The target was a putative NAD(P)H nitroreductase, or possibly one domain of it.

Target sequence: MIFDIIKRRRSIFPAQYNDEPISRENIEKVLEAANFAPTHKKTEPWRFKVLQGEAKEKLGLFLSLKYMETDPKPKQFKVEKLIQNPKKAAAVIAICMQRDLQESVPEWEEVAATAMAVQNMWLCCTELGIGSYWSSPGLIKYMGDFFELNTGEVCLGFFYMGYTDEEIPVVSKGPWQEKVTWM

Starting nanobody, numbered sequentially along the chain: QVQLVESGGGSVQAGGSLRLSCAASGSTSGINAMAWFRQAPGKGREGVAVIRDGANYADAVKGRFTISQDNAKNTLYLQMNSLKPEDTAMYYCAALRRLSGREYRDGFPVDVYWGQGTQVTVSS

Every structure and every verdict on binding below came from a prediction, and none from a measurement.

The first variant carried p.Arg52Glu in CDR2. Judged against the starting design, its predicted hold on the target was looser. The binder's Arg52 had formed a salt bridge with the target's Glu69, although it also lay near the like charge of the target's Lys66. Glutamate still touched Glu69, but now set one negative charge beside another. Trading that attraction for repulsion probably cost more than was gained by removing a positive charge near Lys66. The starting sequence remained the working design.

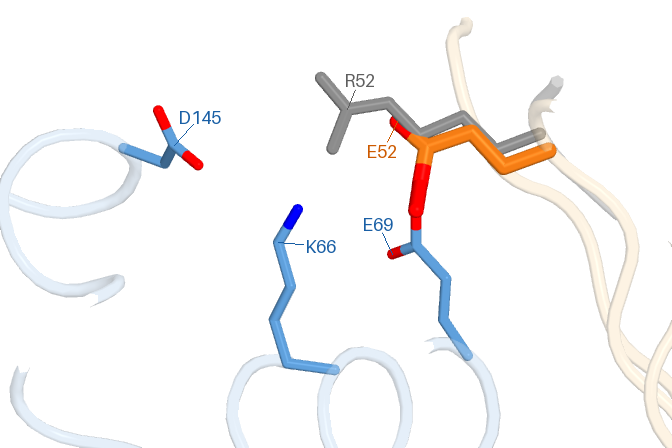
The p.Arg52Glu swap, with the old side chain in gray, the new one in orange, and the target's Lys66, Glu69 and Asp145 in blue. The close-ups each come from a single predicted structure, whose polar contacts are dashed; the text goes by what most predictions agree on, which may be fewer bonds.

The next variant combined p.Ala94Tyr and p.Gly107Leu, both in CDR3. The pair was predicted to destabilize the complex greatly. Tyr94 met the target's Leu61 as alanine had, but the binder's framework residue Phe37 lost its own contact with that leucine. Gly107 had grazed the target's Phe146, Phe147 and Glu148, whereas Leu107 brushed only Phe147. The tyrosine ring may have crowded Phe37, or the loop may have needed the flexibility of glycine. Neither swap was tested alone, and both were discarded.

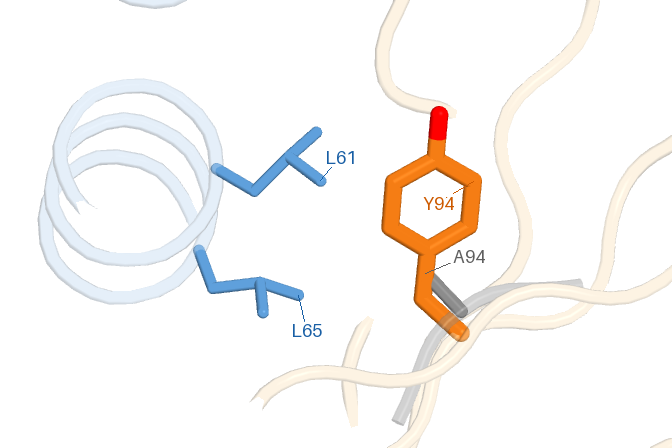
The p.Ala94Tyr swap beside the target's Leu61 and Leu65.

Another CDR3 variant joined p.Arg105Met to p.Phe108Arg. In the prediction, the change seemed to hurt. Position 105 had no lasting contact with the target as either residue. Phe108, however, had rested against the target's Phe146 and Phe147, and arginine kept only a faint touch on Phe146. Replacing an aromatic ring with a charged group at a nonpolar patch was the likelier cause, though an indirect effect of Met105 could not be excluded. The working design stayed as it was.

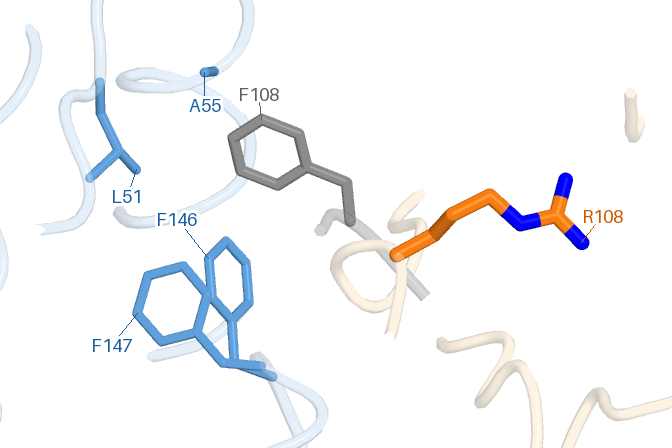
The p.Phe108Arg swap with the target's Leu51, Ala55, Phe146 and Phe147.

The swap p.Val112Trp, near the end of CDR3, was predicted to be highly unfavorable for binding. Val112 had sat against Lys58 and Leu61 on a target helix. With tryptophan, the model could not place the binder reliably, so there were no new contacts to interpret. The indole ring may have been too large for the space, and valine was retained.

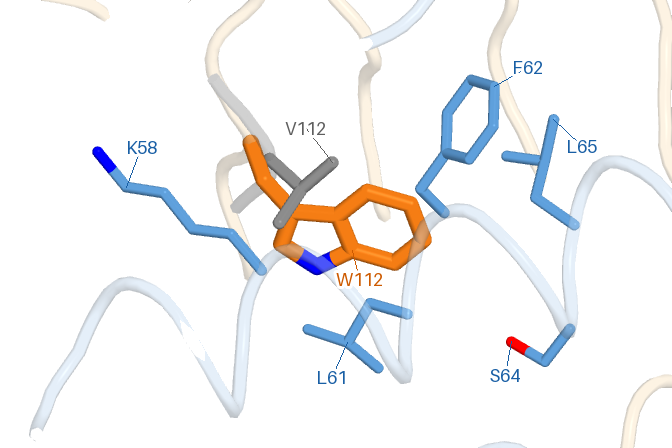
The p.Val112Trp swap among the target's Lys58, Leu61, Phe62, Ser64 and Leu65.

Relative to the working design, p.Tyr104Arg together with p.Val112Leu made the predicted interaction stronger. In CDR3, Tyr104 had hydrogen-bonded to the target's Glu148, and arginine turned this into a salt bridge. Leu112 kept valine's contacts with the target's Lys58 and Leu61 and also reached Phe62 and Phe146. Elsewhere, the binder's Asp59 came against the target's Lys73, while its Leu96 lost the target's Leu65. Both charge pairing and better filling of a nonpolar hollow were plausible contributors, and their shares could not be separated. This variant became the working design.

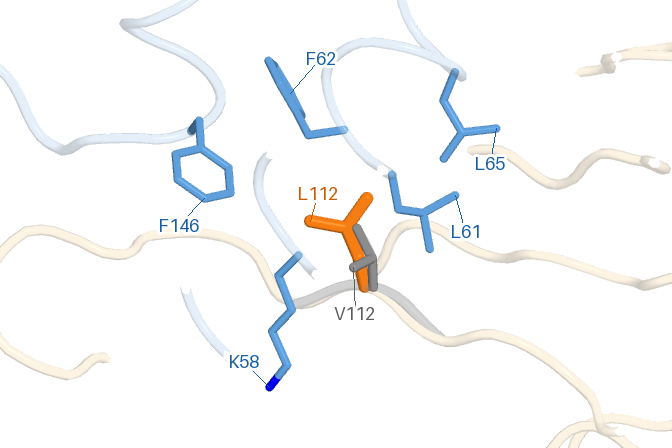
The p.Val112Leu swap among the target's Lys58, Leu61, Phe62, Leu65 and Phe146.

The following variant carried p.Leu112Asp. Compared with the working design, its predicted grip was far looser. Leucine had been nestled among the target's Lys58, Leu61, Phe62 and Phe146, while the aspartate variant yielded no trustworthy binding geometry. Aspartate resembles leucine in shape, but burying a carboxylate among nonpolar groups strips it of water with little compensation. The nearby Lys58 apparently did not offset that cost. Leu112 stayed.

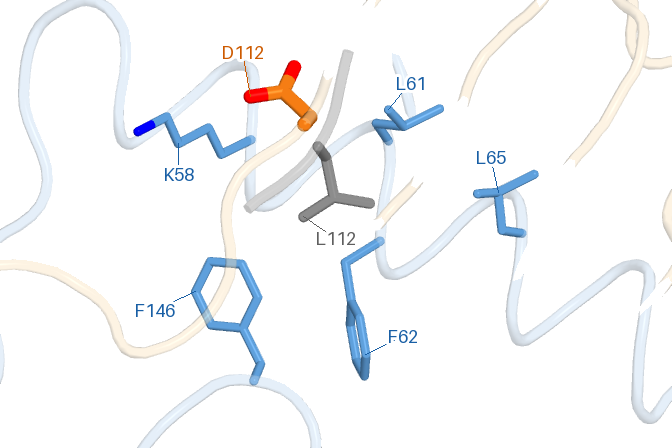
The p.Leu112Asp swap with the target's Lys58, Leu61, Phe62, Leu65 and Phe146.

The CDR3 swaps p.Pro109Asp and p.Leu112Phe were then made together. Their computed outcome was a severely destabilized complex. Pro109 had lain along the target's Phe146, Phe147 and Glu148. Asp109 gained a main-chain hydrogen bond with Phe146, but brought its negative charge close to Glu148. Phe112 touched the target's Leu61 and Leu65, giving up Lys58, Phe62 and Phe146. The binder's Arg45 and Trp114 also lost the target's Ile83, and its Ala94 lost Leu61. These scattered losses suggested that the ring had shifted the interface, although charge repulsion may have contributed too. Neither swap was kept.

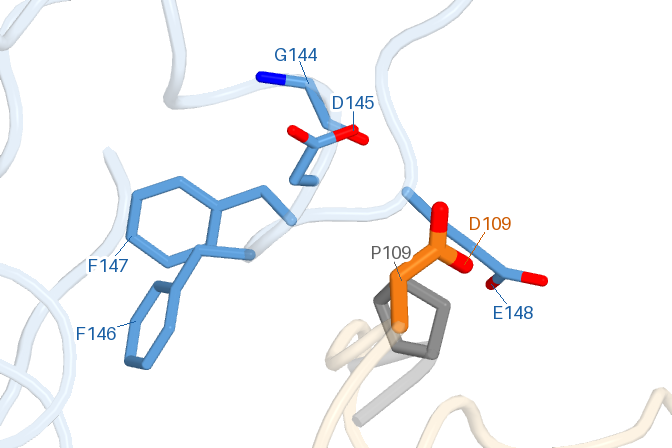
The p.Pro109Asp swap beside the target's Gly144, Asp145, Phe146, Phe147 and Glu148.

A further CDR3 variant paired p.Leu96Glu with p.Arg102Pro. This change seemed to help predicted binding. Glu96 touched the target's Phe62 just as leucine had, and position 102 made no persistent contact before or after. The binder's Phe108 gained the target's Leu51. In CDR2, Asn56 took up a contact with the target's Glu69 as Arg52 lost one, and Asn56 gave up its hydrogen bonds to the backbone of the target's Met68 and Asp71. These contacts did not explain the gain. Proline might have stiffened the loop in a useful shape, but it was never tested alone. Both swaps entered the working design.

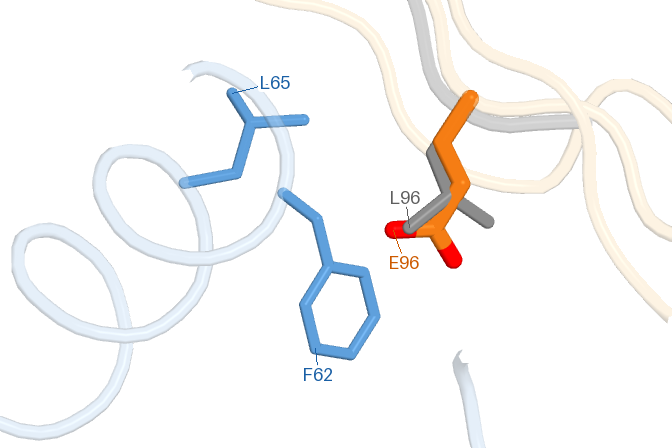
The p.Leu96Glu swap near the target's Phe62 and Leu65.

The single swap p.Pro109Lys was predicted to be favorable for binding. Proline had touched the target's Phe146, Phe147 and Glu148, but it has no amide hydrogen to donate. Lys109 formed a backbone-to-backbone hydrogen bond with Phe146, hydrogen-bonded to the backbone of the target's Gly144, and lay against Asp145, Phe147 and Glu148. The gain could have come from the new main-chain pairing, from a positive side chain beside acidic residues, or from both. Lys109 was carried forward.

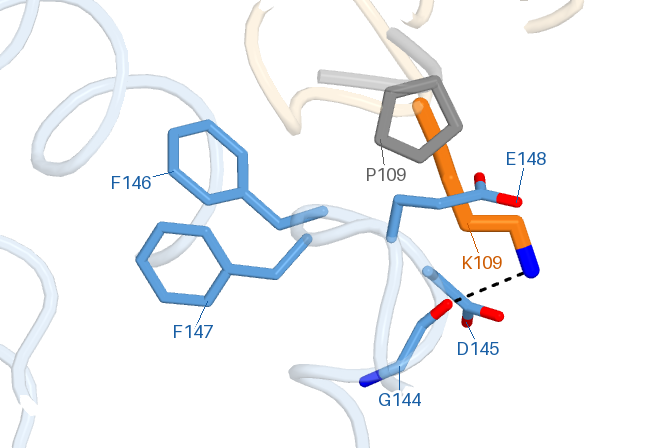
The p.Pro109Lys swap along the target's Gly144, Asp145, Phe146, Phe147 and Glu148.

Against this working design, p.Lys109Val made the predicted interaction neither appreciably stronger nor weaker. Valine lost the hydrogen bond to the target's Gly144, but kept the main-chain bond with Phe146 and touched the stretch from Asp145 to Glu148. Lysine's charge and reach therefore appeared dispensable, and the backbone pairing looked the better explanation for its advantage over proline. With nothing gained, the working design kept lysine.

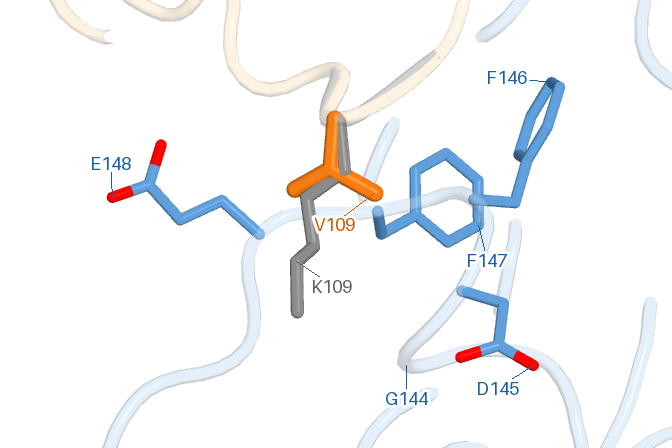
The p.Lys109Val swap along the target's Gly144 to Glu148.

The next variant restored two starting residues through p.Lys109Pro and p.Leu112Val. Its predicted hold was looser than that of the working design. Proline gave up the hydrogen bonds to the target's Gly144 and Phe146, and valine kept Lys58, Leu61 and Phe62 but fell short of Phe146. The binder's Val110 gained the target's Asp145, and Asn56 traded its Glu69 contact for the earlier bonds to Met68 and Asp71, evidently without making up the difference. The result agreed with the earlier comparison of proline and lysine, so it did not establish a separate cost for valine. Both reversions were dropped.

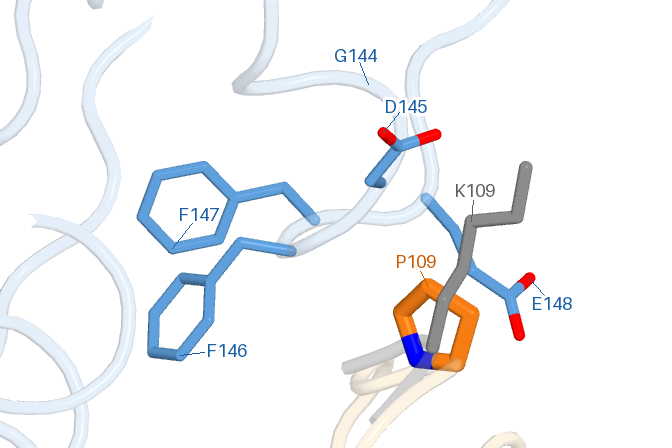
The p.Lys109Pro swap with the target's Gly144, Asp145, Phe146, Phe147 and Glu148.

The same positions then received p.Lys109Thr and p.Leu112Met, which left the predicted stability of the complex essentially unchanged. Thr109 preserved the main-chain pairing with the target's Phe146 and also hydrogen-bonded to the backbone of Asp145 and Phe146. Met112 retained Lys58, Leu61 and Phe62, though not Phe146. Among other shifts, the binder's Ala35 replaced Phe37 against the target's Leu65, and Glu96 lost Phe62. A flexible nonpolar chain thus seemed acceptable at 112, at least alongside threonine. The working design was not altered.

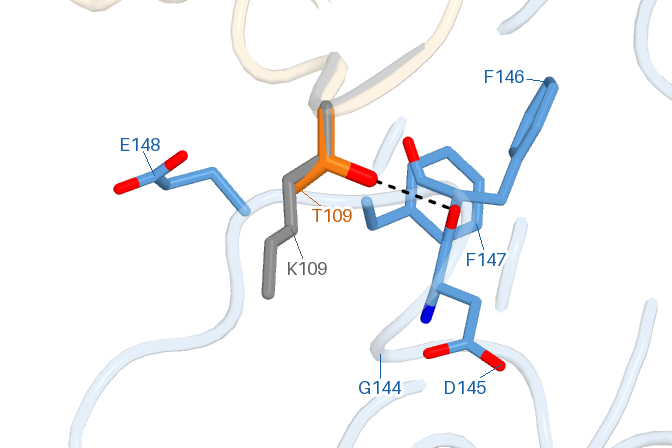
The p.Lys109Thr swap next to the target's Gly144 to Glu148.

Another variant combined p.Phe108Tyr with p.Lys109Ile. By prediction, the change seemed to do little either way. Tyr108 stayed against the target's Phe146 and Phe147, consistent with an aromatic ring suiting that patch. Ile109 behaved like valine, losing the bond to Gly144 but keeping the main-chain bond to Phe146. The binder's Arg104 lost its salt bridge to the target's Glu148 with no evident net penalty, which suggested that this bridge was not essential. Neither swap was adopted.

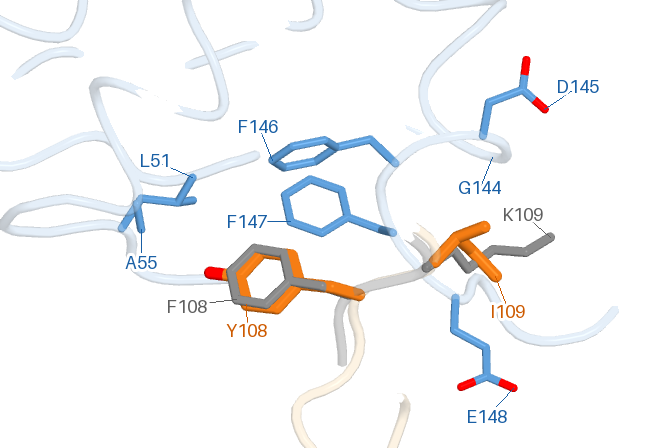
The p.Lys109Ile and p.Phe108Tyr swaps with the target's Leu51, Ala55 and Gly144 to Glu148.

In CDR2, p.Val50Thr with p.Asp59Asn was predicted to be roughly neutral for binding. Val50 had touched the target's Leu65, Met68 and Glu69, whereas threonine, similar in shape but more polar, kept only Met68. Position 59 skimmed the target's Lys73 as either residue. The contacts lost at 50 appeared to matter little, and the working design stood.

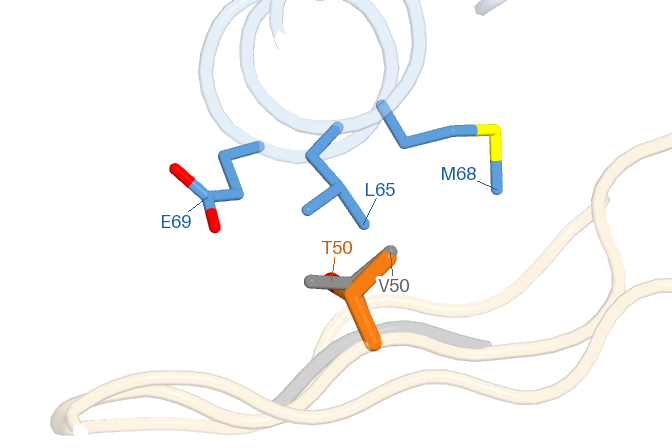
The p.Val50Thr swap beside the target's Leu65, Met68 and Glu69.

Made alone, p.Asp59Asn left the predicted interaction about as strong as in the working design. Asparagine settled more closely against the target's Lys73 than aspartate had. Since removing the negative charge had no clear cost, the aspartate had probably drawn little from that lysine. The result also implied that Thr50 had been tolerated in its own right. Asp59 remained.

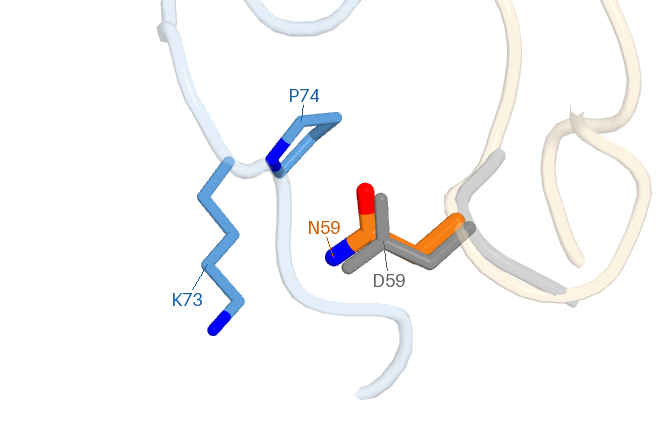
The p.Asp59Asn swap near the target's Lys73 and Pro74.

The next CDR3 variant carried p.Val110Trp and p.Leu112Trp. Set against the working design, its predicted hold was much looser. Trp110 left valine's partner, the target's Phe146, and instead touched Asp145 and hydrogen-bonded to its backbone. Trp112 reached the same target residues as leucine had. However, the binder's Glu96 lost the target's Phe62, and Lys109 lost both its Asp145 contact and its main-chain bond with Phe146. The bulky rings probably pushed the loop out of its close fit, so an unchanged set of neighbors at 112 was no guarantee of good packing. Both swaps were discarded.

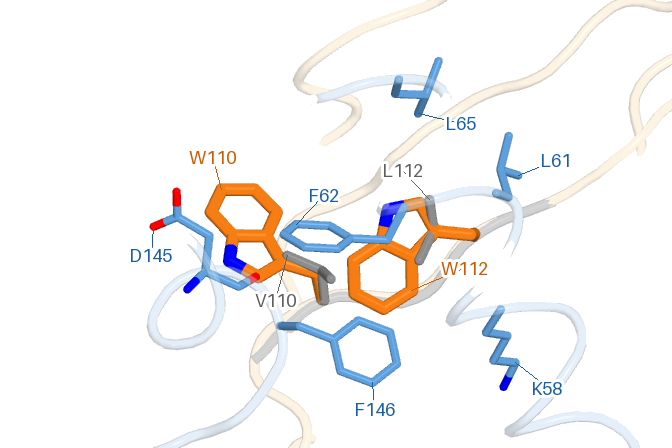
The p.Leu112Trp and p.Val110Trp swaps among the target's Lys58, Leu61, Phe62, Leu65, Asp145 and Phe146.

In CDR1, p.Asn32Ile and p.Ala33Thr together left the modelled complex about as stable as before. Neither original residue had engaged the target consistently, and Ile32 did not either. Thr33 gained a hydrogen bond to the target's Glu69, while the binder's Asn56 moved from Glu69 to the backbone of Met68 and Asp71. The binder's Glu96 also came near the like charge of Glu69. That repulsion may have offset the new bond, or the bond may simply have been worth little. The swaps were not carried forward.

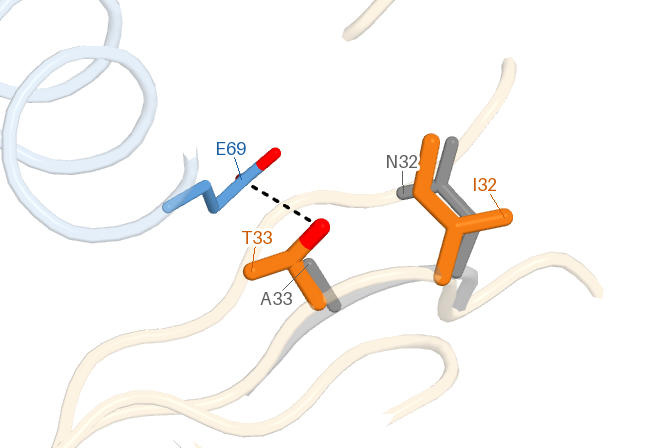
The p.Ala33Thr and p.Asn32Ile swaps, shown with the target's Glu69.

A further variant joined p.Ala58Ser in CDR2 to p.Val110Tyr in CDR3. The change seemed to hurt predicted binding. The binder's residue 58 only brushed the target's Met68 and Gln76, before and after. Tyr110, like tryptophan, exchanged the target's Phe146 for Asp145. The binder's Phe108 and Lys109 both lost the target's Phe147, and Glu96 lost Phe62. A large ring at 110 again appeared to disturb its neighbors, although it was never tested in isolation. The working design was retained.

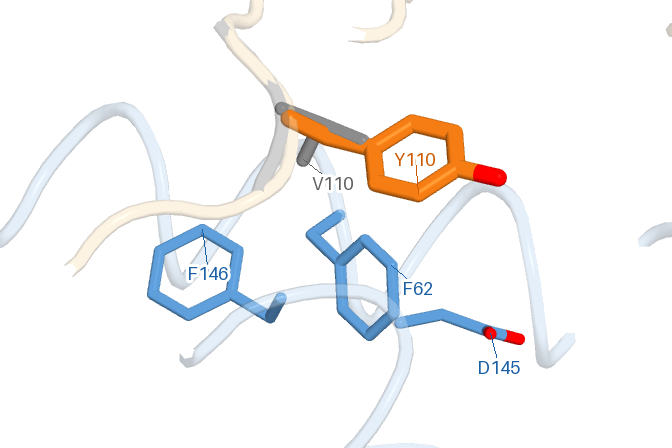
The p.Val110Tyr swap with the target's Phe62, Asp145 and Phe146.

The best design overall was therefore the one reached with p.Pro109Lys, which also carried p.Leu96Glu, p.Arg102Pro, p.Tyr104Arg and p.Val112Leu. It was predicted to bind far better than the starting nanobody, with a confidently modelled interface.

Final sequence: QVQLVESGGGSVQAGGSLRLSCAASGSTSGINAMAWFRQAPGKGREGVAVIRDGANYADAVKGRFTISQDNAKNTLYLQMNSLKPEDTAMYYCAAERRLSGPERRDGFKVDLYWGQGTQVTVSS

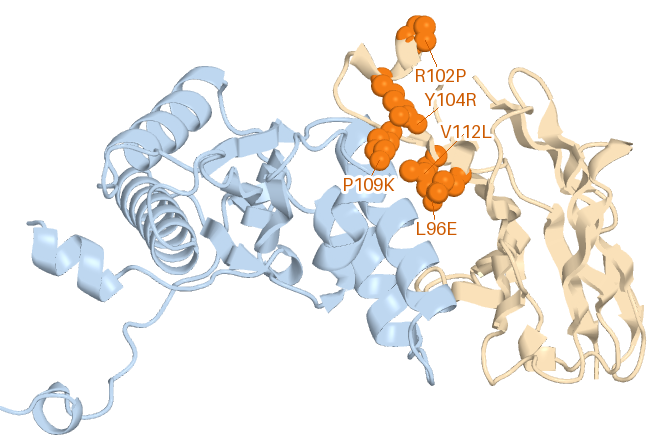
The whole final complex, with the target in pale blue, the binder in pale orange and the side chains that differ from the start as orange spheres.

Taken together, the predictions favored a binder that covered the target's nonpolar helical surface and laid CDR3 along the target's Gly144 to Glu148. The framework supplied much of the cover, with the binder's Phe37, Arg45 and Trp114 sharing the surface around the target's Leu61, Leu65, Val79 and Ile83, though these positions were never varied. Position 112 suited a medium-sized nonpolar chain, leucine or methionine, among the target's Lys58, Leu61 and Phe62. Position 108 suited an aromatic ring against the target's Phe146 and Phe147, and 110 a compact residue such as valine. At 109, the main-chain bond to Phe146 seemed to matter more than the choice among lysine, valine, threonine and isoleucine.

Around this core, the favored design paired opposite charges: the binder's Arg52 with the target's Glu69, Asp111 with Lys58 and, apparently less critically, Arg104 with Glu148. The predictions argued against glutamate at 52, proline at 109, and aspartate or tryptophan at 112. On the less direct evidence of paired swaps, they also disfavored arginine at 108, aspartate at 109, leucine at 107, phenylalanine at 112, and large rings at 94 or 110.